Biochemist: A tryptophan sits on a helix in the middle of this site, with a phenylalanine one turn along and charged residues around them. The target is an archaeal DNA-binding protein: MERVRLLKTRALNAYERVLDALEAGDYDWAIFLLEQAFQLLIKYILALKLGYFPRVHSISRLLEEAEEVSNEFPDFLARYRNQIAVLEDAYIASRYYPRRYREEDVRDKLEIFKELLELVERHEE

The starting design is a 77-residue minibinder: SLKELAKRYLEAIEKYANGEISLEEFLEKLKELNKEVEDPEDVDYILSYLIENTDSRDRISRRGVILMYLFFKNPDQ

In silico complex, binder last:
Amino acid sequence: MERVRLLKTRALNAYERVLDALEAGDYDWAIFLLEQAFQLLIKYILALKLGYFPRVHSISRLLEEAEEVSNEFPDFLARYRNQIAVLEDAYIASRYYPRRYREEDVRDKLEIFKELLELVERHEE
Amino acid sequence: SLKELAKRYLEAIEKYANGEISLEEFLEKLKELNKEVEDPEDVDYILSYLIENTDSRDRISRRGVILMYLFFKNPDQ
């Protein structure tokens, strides 16, 4: 249980640091932090409700597995699939030549994360 | 220990950021360190440690953390 709660703590720590990165104009760091926050938060609810999570670093695959918790998670994926795909694929496609992200890219994903957090918290019981 | 491994990643990032080692030397060090990761999910702990210790530092240190993650995810790319 302590290891499970640590996943949420780490997700929220990464999320809180996004605001500092955004203010500093380091949008690459902000996007990286958001990707980490998304993954850790979904791993948290999977571990909490199912006792396990897939050994992957894919937000999409984690949300698909979370169907076992609630259909709301694949519905969330379906609603934001393009935004999540951009978040996931940006660093794979540009590992040697990172693309410059813009402030609006970060803010868009930040709002989507807040919606995921509300969804996760509704299922914590 | 996993904390000691995380400290070795941080040391490599600091040397890279300080100009003590080149990008090529840094990437080779990352490849060595990645071989010592026993459980792929231990990367989550290591990343959390590295984020905590580089977030208030320079952009080069933060870039080093991103490179570490990319190399772990795609070791052949």
């Amino acid at each position: 249980m302590e290891r499970v709660r640590l996943l949420k703590t780490r997700a929220l720590n990464a999320y809180e640091r996004v605001l500092d990165a955004l203010e500093a104009g380091d949008y690459d760091w902000a996007i990286f932090l958001l990707e980490q926050a998304f993954q850790l938060l979904i791993k948290y609810i999977l571990a909490l409700k199912l006792g396990y999570f897939p050994r992957v670093h894919s937000i999409s695959r984690l949300l698909e597995e979370a169907e076992e918790v609630s259909n709301e998670f694949p519905d969330f994926l379906a609603r934001y699939r393009n935004q999540i795909a951009v978040l996931e694929d940006a660093y794979i496609a540009s590992r040697y030549y990172p693309r410059r992200y813009r402030e609006e890219d970060v803010r868009d994903k930040l709002e989507i994360f807040k919606e995921l957090l509300e969804l996760v918290e509704r299922h914590e019981e | 220990s996993l904390k000691e491994l995380a400290k070795r990643y941080l040391e490599a990032i600091e040397k890279y950021a300080n100009g003590e080692i080149s990008l090529e030397e840094f990437l080779e060090k990352l490849k060595e360190l990645n071989k010592e990761v026993e459980d792929p999910e231990d990367v989550d702990y290591i990343l959390s440690y590295l984020i905590e210790n580089t977030d208030s530092r320079d952009r080069i240190s933060r870039r080093g953390v991103i490179l570490m993650y990319l190399f772990f995810k795609n070791p052949d790319q």

Structural biologist: That is the target's Trp29, next to Phe32, and the binder faces the site mainly with its third and fourth helices. Nothing here has been assayed: the structures and every effect on binding are model predictions. Each mutant is compared with the parent, meaning the best design so far.

Biochemist: Binder Phe71, in helix 4, has no lasting contact with the target. What's F71V likely to do to binding?

Structural biologist: It is predicted to enhance it, so this becomes the parent. Val71 makes no lasting contact either, but binder Arg63 and Asn74 gain hydrogen bonds to the target's loop at Ser94 and Arg95, while binder Lys31 comes near the like-charged Arg95. Perhaps the smaller side chain lets helix 4 settle against that loop.

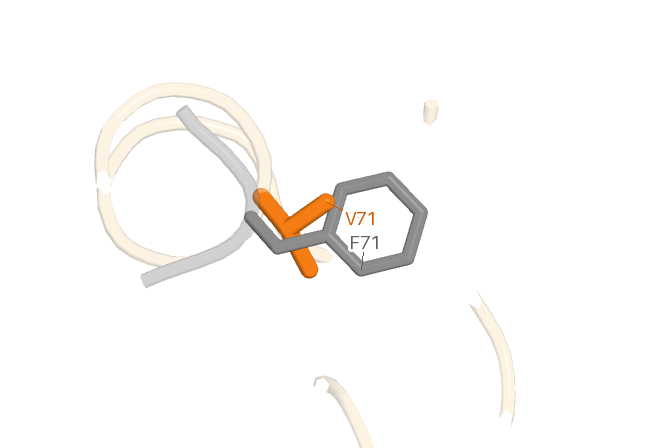
F71V, with no target residue near enough to draw; close-ups show the old side chain gray, the new one orange and target residues blue. The close-ups each come from a single predicted structure, whose polar contacts are dashed; a bond that most other predictions lack is treated as absent in the text.

Biochemist: Lys73, on the same helix, now just grazes target Glu35, His57 and Glu88. Is K73V predicted to give tighter binding, and so worth synthesizing?

Structural biologist: No, it is predicted to bind worse. Valine rests against target His57 and Tyr91, but binder Ile66 loses target Asp28. A positive charge near those glutamates may help even without close contact.

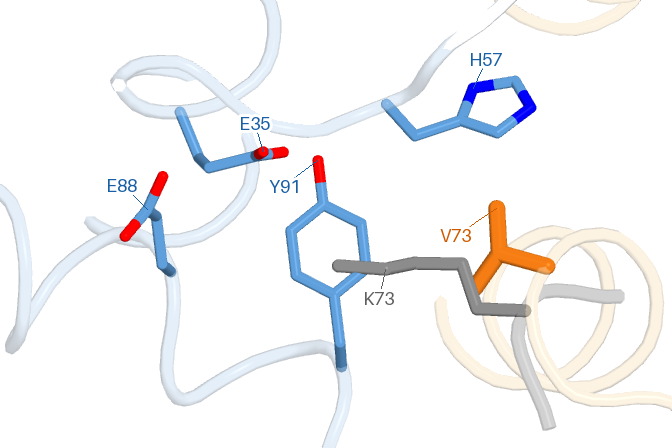
K73V with target Glu35, His57, Glu88 and Tyr91.

Biochemist: Arg62, in helix 4, forms a salt bridge with target Asp26 and lies against Trp29. Is the target expected to be bound less tightly after R62M?

Structural biologist: Yes, far less tightly, by prediction. Methionine touches both residues but cannot form the salt bridge, which suggests that filling the space is not enough. Binder Asp55 also loses target Arg17.

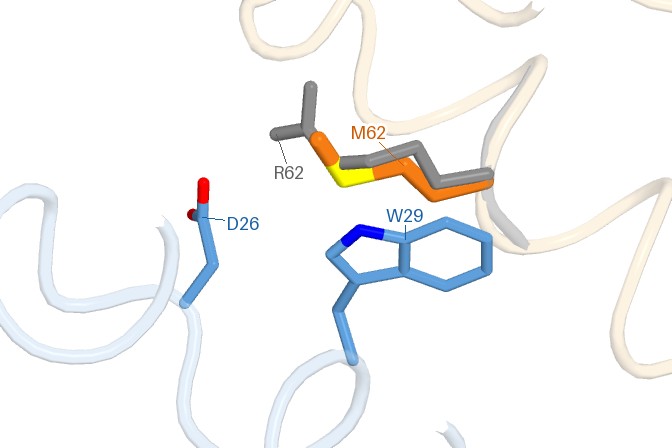
R62M with target Asp26 and Trp29.

Biochemist: That loop residue, Asp55, pairs with target Arg17, hydrogen-bonds to Trp29 and sits near the like-charged Asp20. What should D55T do?

Structural biologist: Likely nothing, so the parent stays. Threonine still touches Arg17, without the salt bridge or the bond to Trp29. Relief from Asp20's repulsion may offset those losses.

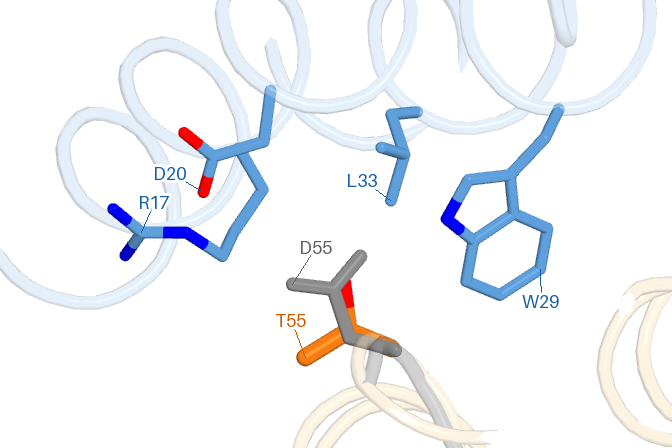
D55T with target Arg17, Asp20, Trp29 and Leu33.

Biochemist: Asp44, in helix 3, touches target Leu40, pairs with Lys43 and hydrogen-bonds to His57. Is D44G worth making?

Structural biologist: No, it is expected to bind worse. Glycine gives up those contacts and only brushes target Arg10, and binder Ile66 loses target Asp28. It presumably leaves a gap, and glycine also tends to destabilize helices.

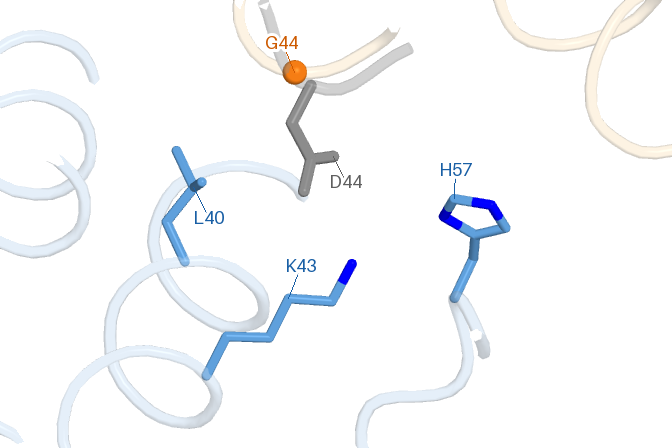
D44G with target Leu40, Lys43 and His57.

Biochemist: Back to Arg62, beside target Asp26 and Trp29. Is R62I predicted to loosen the hold?

Structural biologist: Yes, greatly, according to the model. It cannot place this mutant reliably, so there are no contacts to interpret. Losing the charge that pairs with Asp26 is a plausible cause.

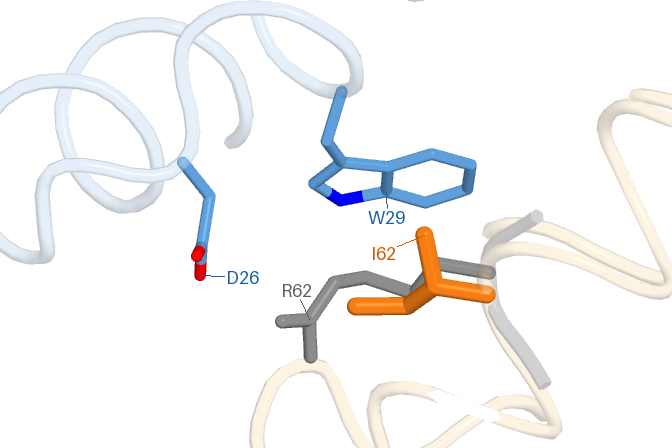
R62I with target Asp26 and Trp29.

Biochemist: Gln77, the binder's last residue, makes a backbone hydrogen bond with target Arg95. What's Q77E likely to do?

Structural biologist: Likely nothing. Glutamate only skims Arg95, with no salt bridge. A chain end may be too mobile to profit from the opposite charge.

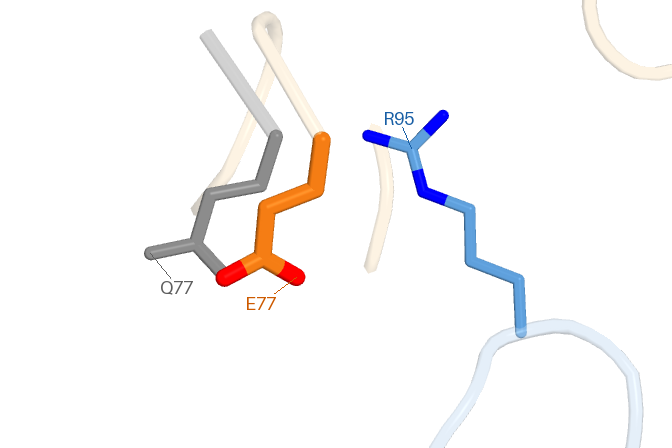
Q77E with target Arg95.

Biochemist: Would R62W be worth synthesizing, with an aromatic ring replacing the arginine against target Asp26 and Trp29?

Structural biologist: No, its predicted binding is much worse. Tryptophan touches target Asp26, Asp28 and Trp29, but offers the acids no charge. Its bulk seems to shift the binder too: Ile51 trades target Trp29 for Gln36, and Asp55 loses target Arg17.

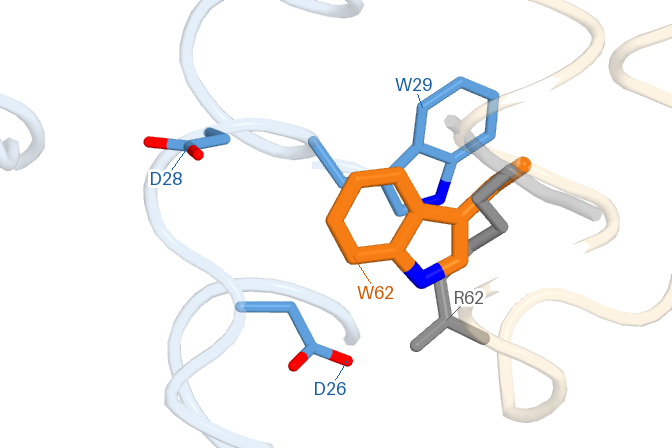
R62W with target Asp26, Asp28 and Trp29.

Biochemist: Is the target expected to be held less tightly after Q77D, at the chain end that bonds to its Arg95?

Structural biologist: No, about equally tightly in the prediction, and the parent stays. Like glutamate, aspartate makes only glancing contact with Arg95, so the charge apparently adds little.

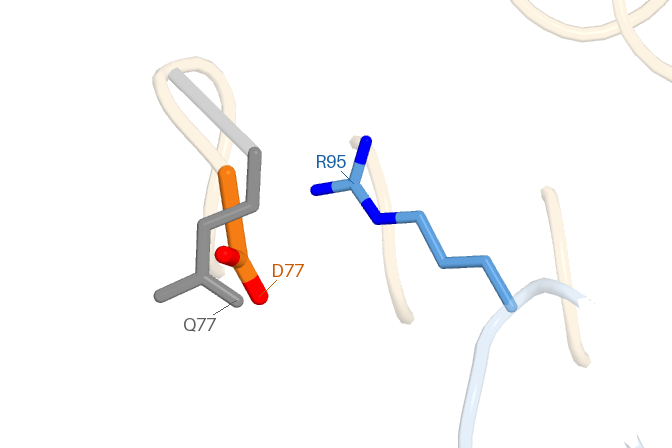
Q77D with target Arg95.

Biochemist: Asp44 again, with its contacts to target Leu40, Lys43 and His57. What do you expect from D44I?

Structural biologist: Enhanced binding is predicted, and the new parent carries F71V+D44I. Isoleucine nestles against target Leu7 and Leu40. Binder Glu41 gains contact with target Arg55, and binder Lys31 is no longer close to target Arg95. Covering the leucines seems worth more than aspartate's polar bonds, whereas glycine provides neither.

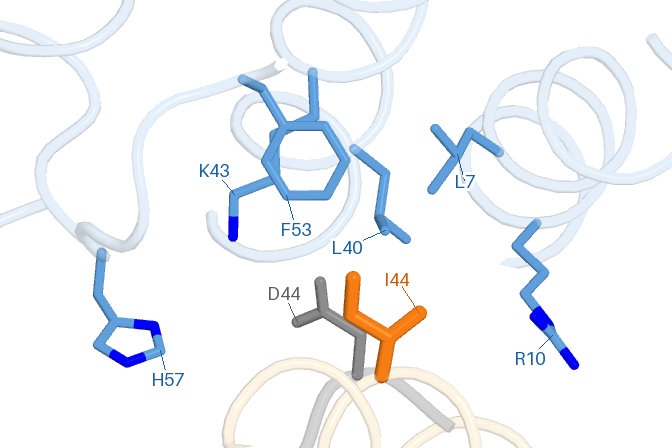
D44I with target Leu7, Leu40, Lys43 and His57.

Biochemist: Ile66, in helix 4, sits among target Asp28, Trp29, Phe32 and Tyr91. Is I66V worth making?

Structural biologist: No, it is predicted to bind much worse. Valine is just one carbon smaller, yet keeps only Phe32, and binder Ile51 loses target Trp29 as well. That aromatic cluster seems to need isoleucine's full reach.

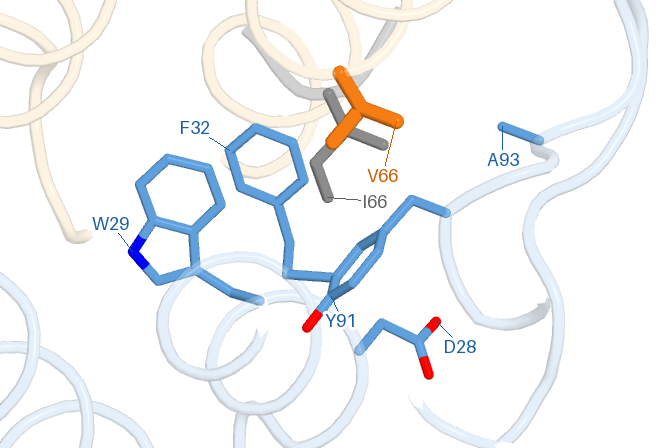
I66V with target Asp28, Trp29, Phe32 and Tyr91.

Biochemist: Arg63, also in helix 4, hydrogen-bonds to the backbone of target Ser94 and Arg95 and leans on Pro98. Is the modelled binding weaker after R63K?

Structural biologist: Yes, it is predicted to be far weaker. Lysine keeps the charge but finds no stable contact. Arginine's flat guanidinium group can donate hydrogen bonds to several backbone carbonyls at once, which lysine's shorter side chain probably cannot match.

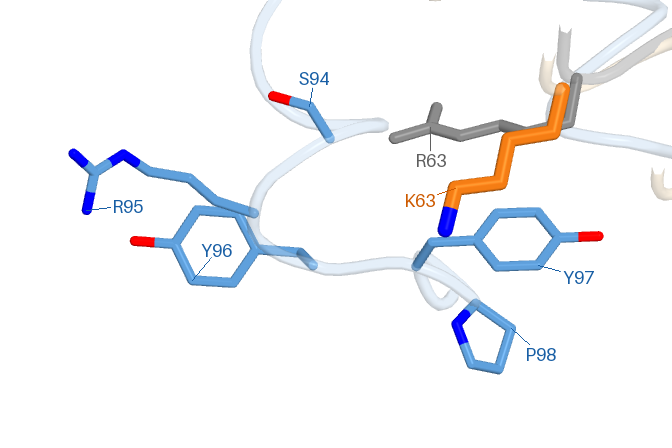
R63K with the target loop from Ser94 to Pro98.

Biochemist: What is R62Q likely to do, putting a neutral polar group where arginine meets target Asp26 and Trp29?

Structural biologist: It is expected to diminish binding sharply. Glutamine hydrogen-bonds to Asp26 and still touches Trp29, while contacts shift elsewhere, with binder Ile51 losing target Phe32. A neutral hydrogen bond appears to be a poor substitute for the salt bridge.

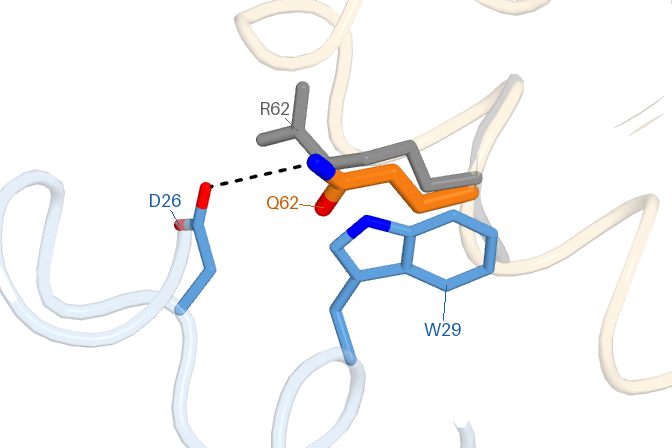
R62Q with target Asp26 and Trp29.

Biochemist: And next door, where Arg63 holds the target's loop backbone, is R63Q worth synthesizing?

Structural biologist: No, its computed binding is far worse. Glutamine makes no persistent contact, and binder Ile51 and Asp55 lose target Trp29 and Arg17, respectively. It can donate hydrogen bonds, but may be too short to reach the loop.

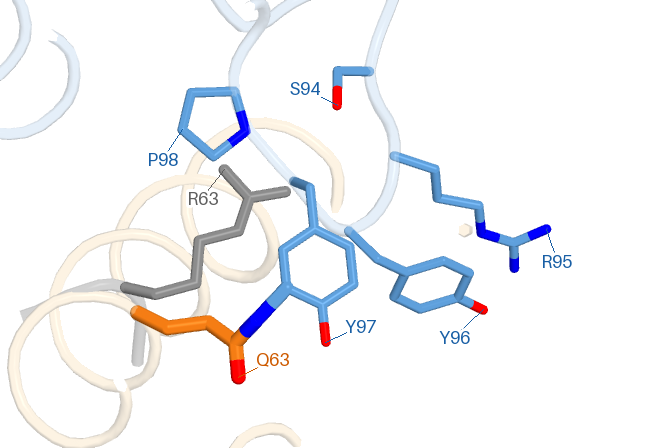
R63Q with target Ser94 through Pro98.

Biochemist: Is the target predicted to be bound less tightly after R63S, with a small hydroxyl replacing the arginine at its Ser94 and Arg95?

Structural biologist: Yes, much less tightly, as modelled. No trustworthy arrangement of the complex emerges. Serine presumably falls well short of the loop.

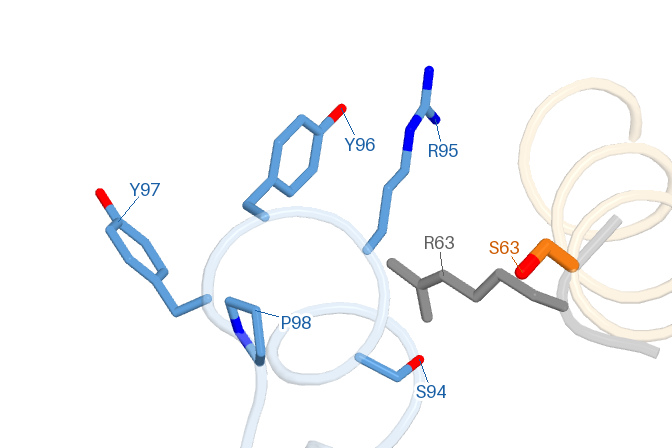
R63S with target Ser94 through Pro98.

Biochemist: Tyr45, in helix 3, has only slight contact with target Arg10. What's Y45F likely to do?

Structural biologist: It is predicted to diminish binding a great deal. Phenylalanine brushes Arg10 in the same way. Binder Asp55 loses target Arg17, and binder Lys31 approaches target Arg95 again, but the contacts don't explain why removing a hydroxyl costs so much.

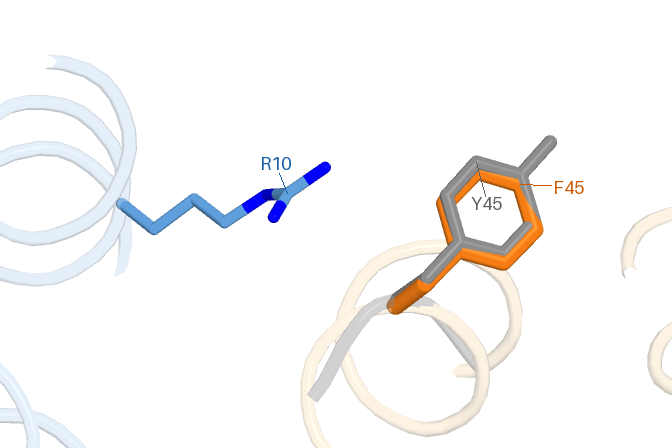
Y45F with target Arg10.

Biochemist: Is R63N worth making, with a short amide in place of the arginine that bonds to the target's loop?

Structural biologist: No, it is expected to bind much worse. The model is unsure where this mutant sits. As with lysine, glutamine and serine, the likely shortfall is arginine's reach and hydrogen-bonding geometry.

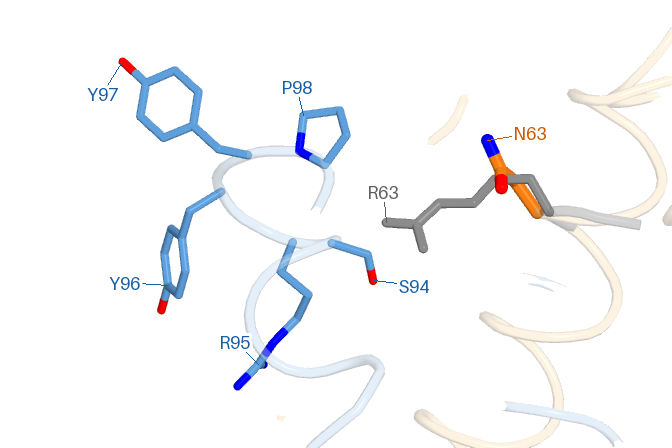
R63N with target Ser94 through Pro98.

Biochemist: Gln77 still has its backbone bond with target Arg95. Is Q77D expected to weaken binding in the parent that carries Ile44?

Structural biologist: Yes, the predicted loss is large, although this mutation was neutral before. Aspartate lies against target Arg95, and binder Arg63 loses its hydrogen bonds to target Ser94 and Arg95. The new contact may disturb that anchor, though why this depends on the parent is unclear.

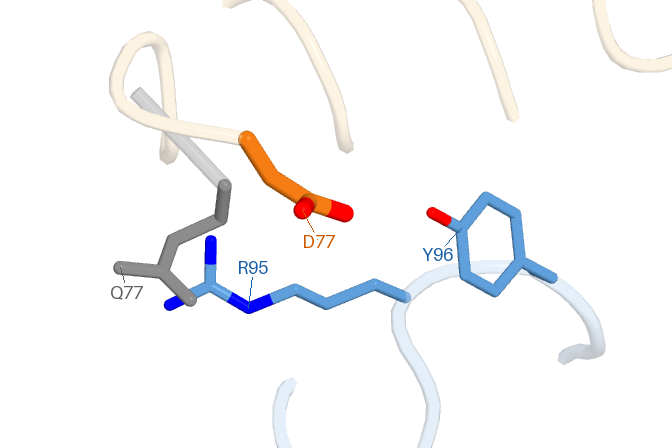
Q77D with target Arg95 and Tyr96.

Biochemist: Pro40, at the start of helix 3, only grazes target Arg55. What should P40Q do?

Structural biologist: Diminish binding, by prediction. Glutamine hydrogen-bonds to target Lys43 and touches Phe53 and His57, but binder Glu41 no longer rests against target Phe53 and Arg55. The new contacts may displace better ones, and proline's rigidity may help start the helix.

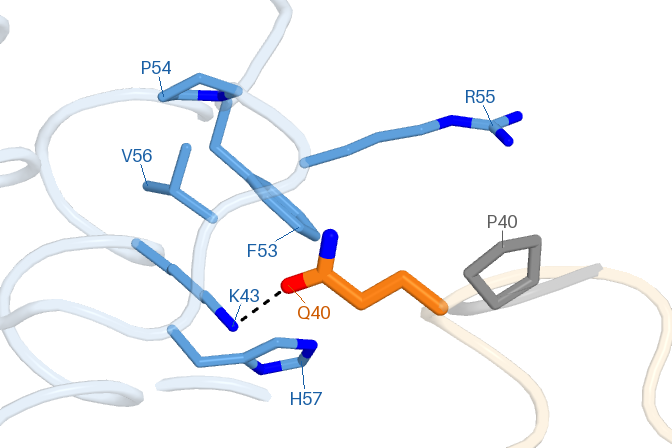
P40Q with target Lys43, Phe53, Arg55 and His57.

Biochemist: Which design comes out best overall?

Structural biologist: F71V+D44I, which is predicted to bind better than the start and has a confidently modelled interface. Its sequence is: SLKELAKRYLEAIEKYANGEISLEEFLEKLKELNKEVEDPEDVIYILSYLIENTDSRDRISRRGVILMYLVFKNPDQ

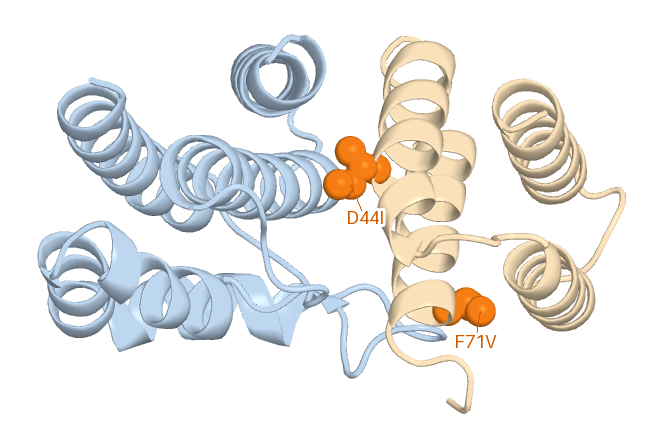
The final complex, with the target pale blue, the binder pale orange and the side chains that differ from the start as orange spheres.

Biochemist: So what does this target want from a binder?

Structural biologist: The predictions favor a hydrophobic center held by arginines. Binder Ile66 fills the space among target Trp29, Phe32 and Tyr91, supported by Ile51, Val65 and Leu70, which were not varied. Binder Arg62 supplies a positive charge for target Asp26, and Arg63 reaches the backbone of target Ser94 and Arg95, where even lysine falls short.

They also favor isoleucine at binder position 44, against target Leu7 and Leu40, and valine over phenylalanine at 71, apparently for an indirect reason. Binder Pro40, Tyr45 and Lys73 are best kept despite their light contacts, while position 55 tolerates threonine in the parent where it was tried.

The changes they disfavor are replacing either arginine, shrinking Ile66, putting glycine at 44, and combining Asp77 with Ile44. New contacts alone are a poor guide, since several mutants gain some and are still predicted to bind worse.